Biochemist: An arginine sits on a loop at this site on Migration and invasion enhancer 1, from mosquitoes (Culicidae). How does our 70-residue minibinder meet it?

Target: MENIVKNENINVTPQTRVEIEYCNICNSKPQCLELATIIRERIPDAEVVCRSGRRGSFEVQINDTLVHSKLSSLAFPDYEQVVENVRNAKEGRPVQTVAQQPITECVVQ

Starting binder: DPKQEMILEIAQYIMDQIEDYIYEAVKEEFKKEKGVSDEEAENSEEFKAISGKVSEAVFVFIVRKLRELL

Structure prediction before any mutation:
């Protein structure tokens, strides 16, 4: 229910927007919802949207900047690093791109 | 990157040719292991999770192999 309150209904305050494209045929929606829940719990004013898309995808954008691509890395993102990127974006700091993620440490849960 | 986009397109094409066979094979094994009917398997959240993971693993495998070959 929290995502309804932070949806486009509130036009006054800029929000950090996180958009996650996931693969429905891979049954990756649960991973998207799990990550969305974690983000909302840690950064309550973030707007998080899960949208089904391309096969094999799990593409995380923060304010239209791509920070993780499963199509490129072939791995789910580190959820804590996604949260930190959302926090950085909220506070006006640079976000880390996919190229800055550890190549061997894509731990998803 | 045009090369990576081409690889993903080829991988998608291959998956389109084989995924029904993979789905049915996974379902038959699930039915055998759980002692359930076809309909029970198809409606099982456990089966959907397993089937999704297998589909993903095959796609990832194909993409990796294409990257090695091209």
């Amino acid at each position: 229910m929290e995502n309804i309150v932070k949806n486009e209904n509130i036009n006054v305050t800029p929000q950090t927007r996180v958009e996650i494209e996931y693969c429905n045929i891979c049954n990756s929606k649960p991973q998207c919802l799990e990550l969305a829940t974690i983000i909302r719990e840690r950064i309550p004013d973030a707007e998080v949207v899960c949208r089904s898309g391309r096969r094999g995808s799990f593409e995380v954008q923060i304010n239209d900047t791509l920070v993780h691509s499963k199509l490129s890395s072939l791995a789910f993102p580190d959820y804590e690093q996604v949260v930190e990127n959302v926090r950085n974006a909220k506070e006006g700091r640079p976000v880390q791109t996919v190229a800055q993620q550890p190549i061997t440490e894509c731990v998803v849960q | 990157d045009p090369k990576q986009e081409m690889i993903l397109e080829i991988a998608q094409y291959i998956m389109d040719q084989i995924e029904d066979y993979i789905y049915e094979a996974v379902k038959e094994e699930f039915k055998k292991e759980k002692g359930v009917s076809d309909e029970e398997a198809e409606n099982s959240e456990e089966f959907k999770a397993i089937s999704g993971k297998v589909s993903e693993a095959v796609f990832v495998f194909i993409v990796r192999k294409l990257r090695e070959l091209l």

Structural biologist: That is the target's Arg55. The binder's Asp16 and Glu19 form salt bridges with it, Gln12 and Ser55 hydrogen-bond to it, and Met15 and Phe59 lie against it. The binder's third helix also contacts target residues including Cys26, Lys70, Leu71 and Leu74. Nothing here is measured: the structures are predicted, and each binding change reflects how the model scores that variant's interface.

Biochemist: What happens in the trial of V60W, in helix 3?

Structural biologist: Predicted affinity falls sharply. Val60 rests against the target's Leu74, whereas with tryptophan the model cannot place the binder reliably. The indole may be too bulky, though there are no dependable contacts to confirm that. The starting design remains the current lead.

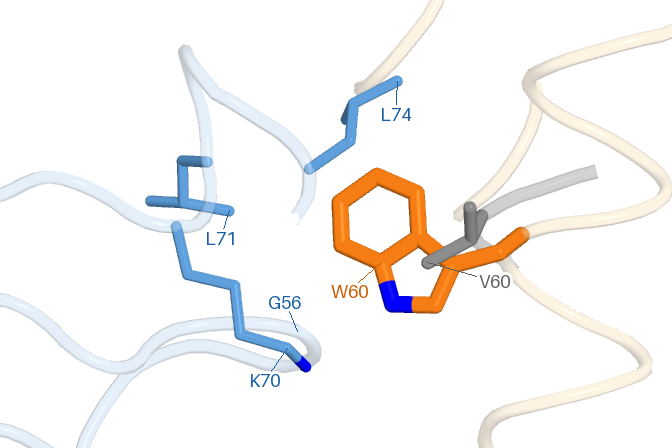
V60W with target Gly56, Lys70, Leu71 and Leu74; close-ups show the old side chain in gray, the new in orange and target residues in blue. Only one of the repeated predictions is pictured each time, with dashes for its possible hydrogen bonds; a bond that most other predictions lack is treated as absent in the text.

Biochemist: And Q12D, in helix 1?

Structural biologist: It is superior by the score and becomes the current lead. Glutamine's hydrogen bond to target Arg55 gives way to a salt bridge. A negative carboxylate probably suits the positive guanidinium group better than a neutral amide does.

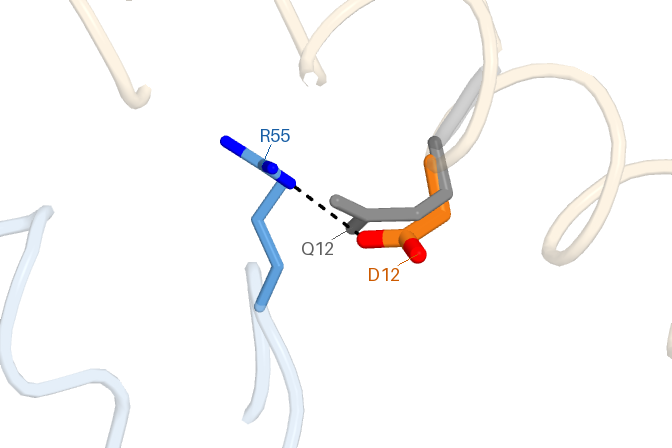
Q12D beside target Arg55.

Biochemist: What about S51H, in helix 3?

Structural biologist: Predicted affinity rises, so His51 is carried forward with Asp12. Serine has no consistent target contact, while histidine just reaches the target's Ile25. The added reach may help, but so faint a contact hardly explains the gain.

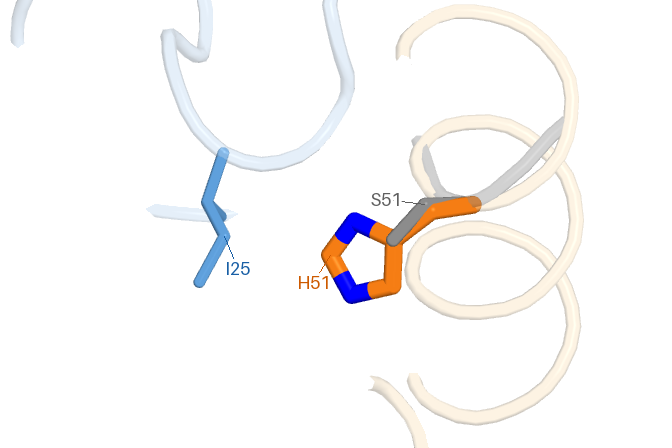
S51H near target Ile25.

Biochemist: How does G52S fare, one position along?

Structural biologist: It is far inferior by the score, and Gly52 stays. Both residues only graze the target's Ile25, Cys26 and Asn27, but binder Glu19 loses its packing against that isoleucine. Glycine has no side chain, so even a small addition may disturb how the helix settles.

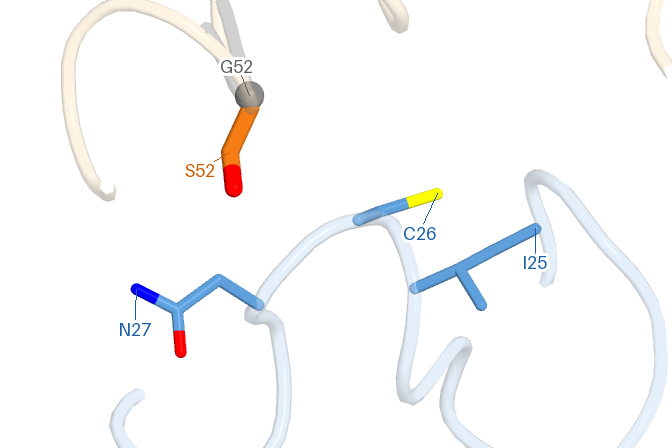
G52S with target Ile25, Cys26 and Asn27, the old binder overlaid on the new pose.

Biochemist: What does S55L do, in the same helix?

Structural biologist: Predicted affinity falls, so we keep serine. In the current lead, binder Ser55 only brushes target Ile25 and Arg55. Leucine packs against Ile25, and binder Glu56 gains packing with target Lys70, but binder Glu19 loses its Ile25 contact. Leucine may be displacing a more useful interaction.

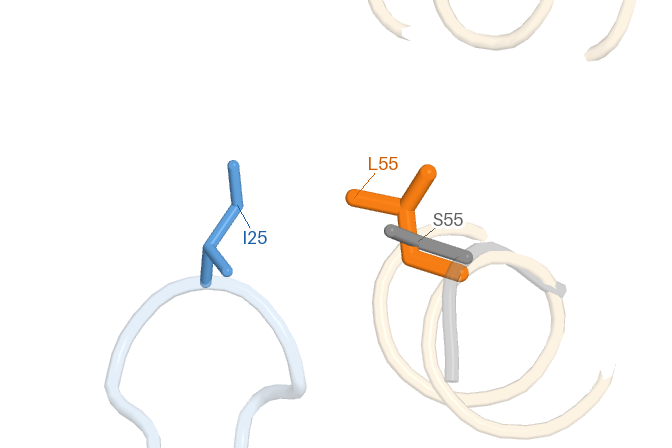
S55L with target Ile25, the old binder overlaid on the new pose.

Biochemist: And R64M, farther along helix 3?

Structural biologist: The score is essentially unchanged, and Arg64 stays. Either side chain lies against target Leu74, suggesting that this contact uses arginine's hydrocarbon stem more than its charge.

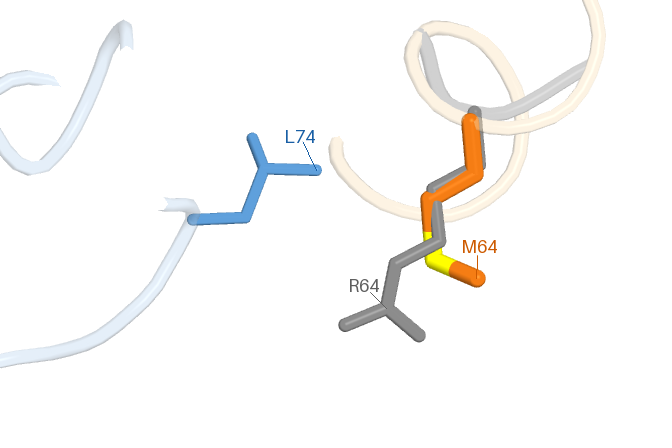
R64M beside target Leu74.

Biochemist: What comes of E56D, also in helix 3?

Structural biologist: Predicted affinity rises, and Asp56 joins Asp12 and His51 in the current lead. Both acids pack against target Cys26 and form a salt bridge with target Lys70, so the contacts alone don't explain the difference. Aspartate is one methylene shorter and may hold the same pairing with less flexibility.

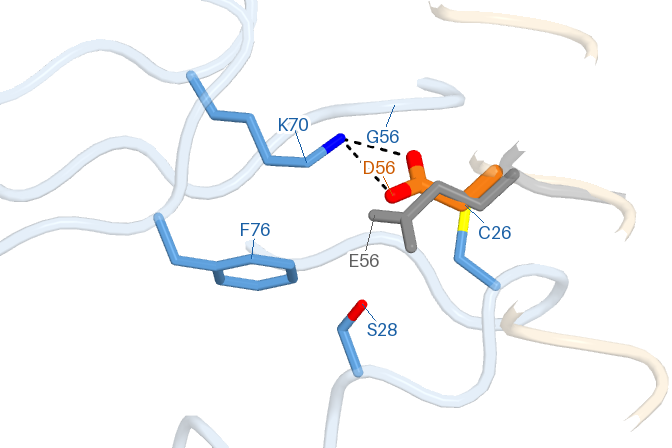
E56D among target Cys26, Ser28, Gly56, Lys70 and Phe76.

Biochemist: Back in helix 1, how does E19W compare?

Structural biologist: It is inferior by the score and is set aside. Tryptophan preserves glutamate's packing against target Ile25 but gives up the salt bridge to target Arg55. Nonpolar contact apparently cannot make up for that charge pair.

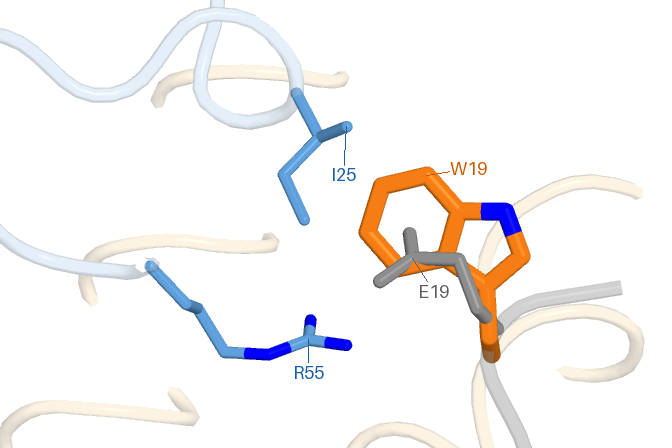
E19W with target Ile25 and Arg55.

Biochemist: What about the substitution G52W, in helix 3?

Structural biologist: Predicted affinity falls steeply, so the current lead stands. Where glycine skims the surface, tryptophan presses against target Cys26, Asn27, Ser28, Gln31 and Phe76. Meanwhile, binder Glu19 loses target Ile25, and binder Asp56 loses target Cys26. The new contacts seem to come at the expense of the surrounding fit.

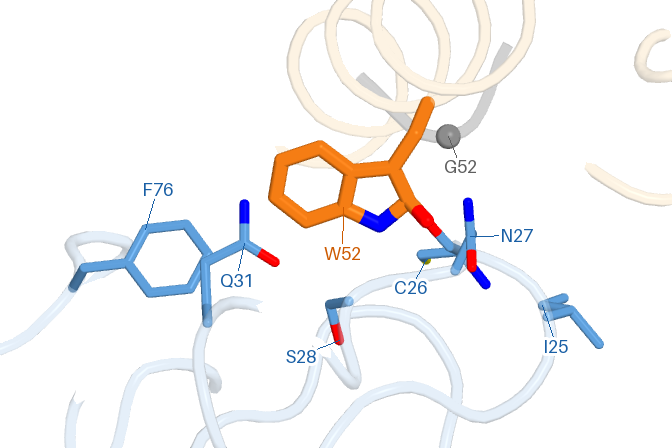
G52W among target Ile25, Cys26, Asn27, Ser28, Gln31 and Phe76.

Biochemist: And G52F?

Structural biologist: By the score it is far inferior, and it is dropped. The ring lies against target Cys26, Ser28, Gln31 and Phe76, the binder shifts position, and its Glu19 and Asp56 lose the same packing as with tryptophan. The site probably cannot accommodate the ring without rearranging.

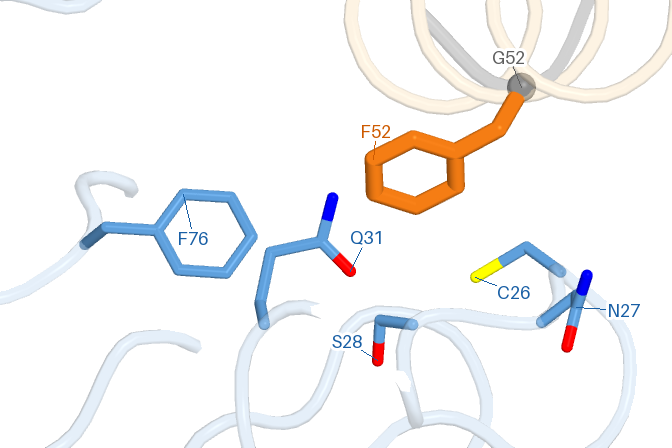
G52F with target Cys26, Asn27, Ser28, Gln31 and Phe76, the old binder overlaid on the new pose.

Biochemist: How does the V60I trial turn out?

Structural biologist: Predicted affinity holds about level, and Val60 stays. Both branched side chains contact target Leu74. There appears to be room for one extra carbon, though not for tryptophan's double ring.

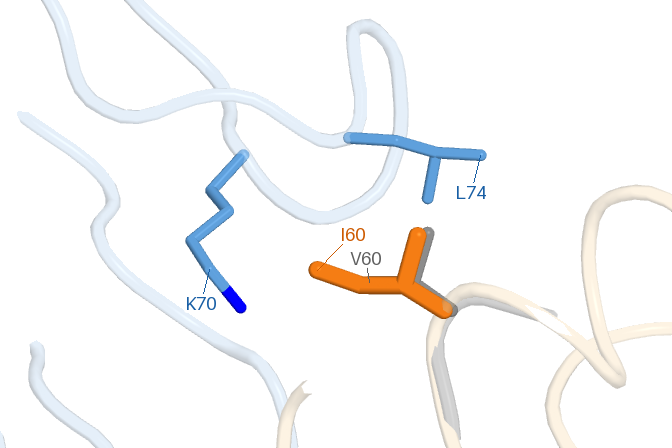
V60I with target Lys70 and Leu74.

Biochemist: What does M15D do, in helix 1?

Structural biologist: Predicted affinity falls, so methionine is retained. Both residues sit against target Arg55, but this aspartate forms no salt bridge. Methionine's long nonpolar chain probably covers the arginine better, and another acid may be repelled by the binder's Asp12, Asp16 and Glu19.

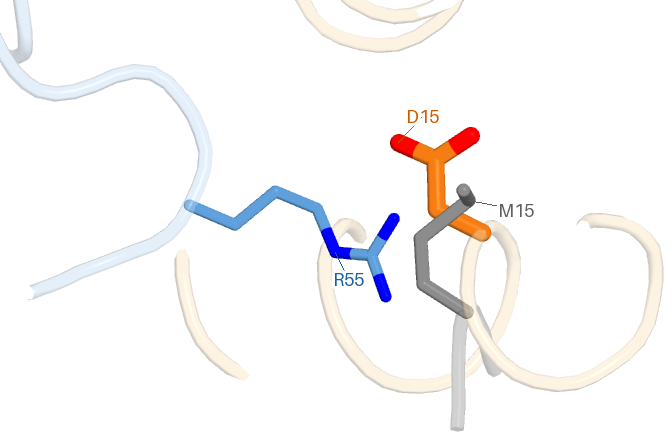
M15D beside target Arg55.

Biochemist: And G52M, in helix 3?

Structural biologist: There is a large fall in predicted affinity, and glycine stays. Methionine reaches target Cys26, Ser28 and Gln31, while the binder's Glu19 and Asp56 again lose their packing. Small polar, aromatic and flexible replacements all fare badly, which suggests that this close approach needs the space glycine leaves.

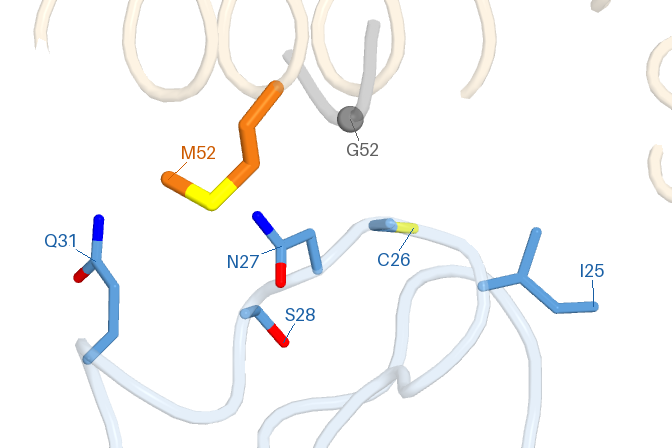
G52M among target Ile25, Cys26, Asn27, Ser28 and Gln31.

Biochemist: How does R64K compare?

Structural biologist: It roughly ties with the current lead and is not adopted. Lysine leans on target Leu74 as arginine and methionine do, consistent with a contact that several long side chains can supply.

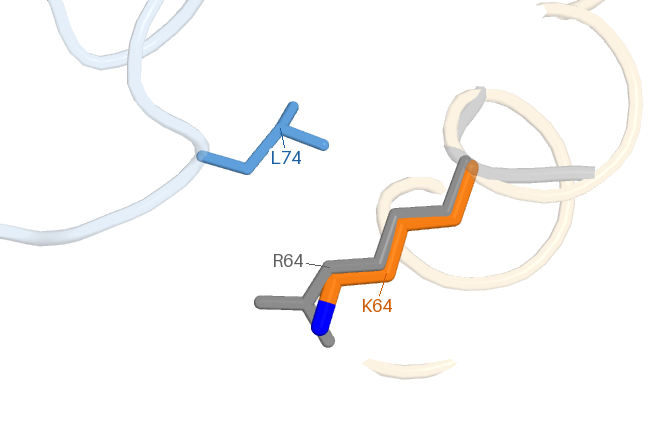
R64K with target Leu74, the old binder overlaid on the new pose.

Biochemist: What about E9D, in helix 1?

Structural biologist: Predicted affinity hardly moves, so Glu9 remains. Neither acid makes a lasting contact with the target, which presumably leaves the shortening with little to affect.

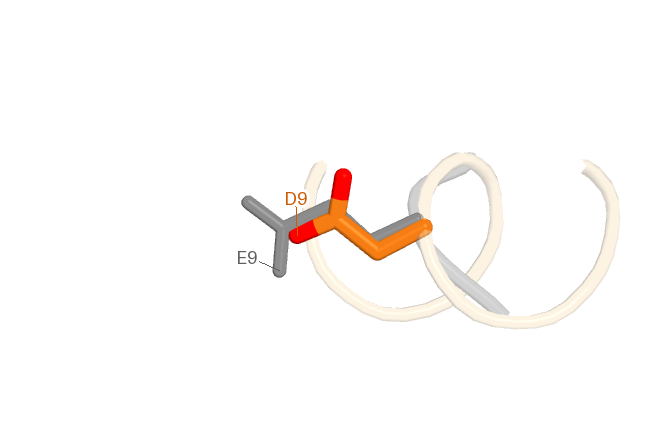
E9D, with no target residue near enough to draw.

Biochemist: And V63I, in helix 3?

Structural biologist: It is neither superior nor inferior by the score, and Val63 is kept. Both residues meet target Leu74. Binder Phe59 loses its contact with target Leu71, with no evident net cost.

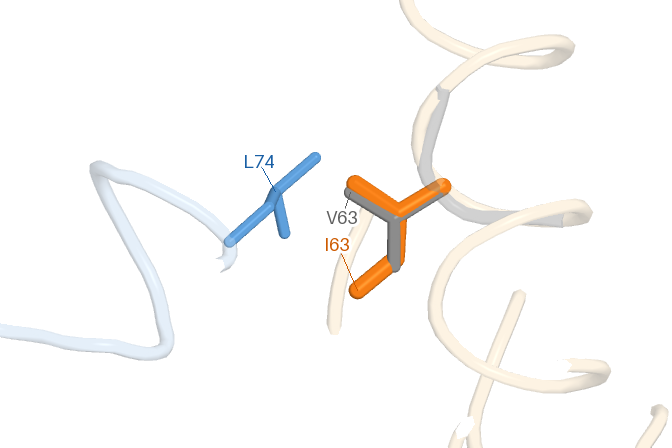
V63I beside target Leu74.

Biochemist: Which design ranks highest overall?

Structural biologist: The one carrying Q12D, S51H and E56D. It is far superior to the start by the score, and its interface is predicted with confidence.

Its sequence: DPKQEMILEIADYIMDQIEDYIYEAVKEEFKKEKGVSDEEAENSEEFKAIHGKVSDAVFVFIVRKLRELL

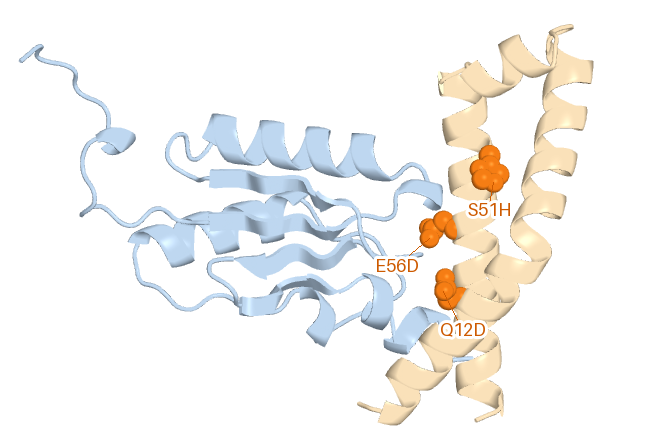
The whole final complex, with the target pale blue, the binder pale orange and the binder's changed side chains, Asp12, His51 and Asp56, as orange spheres.

Biochemist: So what does this target want from a binder?

Structural biologist: The predictions favor well-placed acids for its two positive residues. Binder Asp12, Asp16 and Glu19 pair with target Arg55, while the binder's nonpolar Met15 and Phe59 pack alongside. Opposite target Lys70, binder position 56 does better with aspartate than glutamate.

For the target's Leu71 and Leu74, the favored design offers nonpolar surface. Binder Leu8 and Phe59 cover the former, and Val60, Val63, Arg64 and Arg67 the latter, with Arg67 also hydrogen-bonding to the backbone of target Leu71 and Ser72. Valine or isoleucine serves at binder positions 60 and 63, and arginine, lysine or methionine at 64. The roles of binder Leu8, Asp16, Phe59 and Arg67 rest on modelled contacts alone, since no trial varies them.

Near the target's Ile25 to Asn27, the predictions prefer a binder with histidine at 51, serine over leucine at 55 and, above all, glycine at 52. They argue against adding a side chain at 52, placing tryptophan at 60, trading the acid at 19 for an aromatic ring, or putting an acid at 15.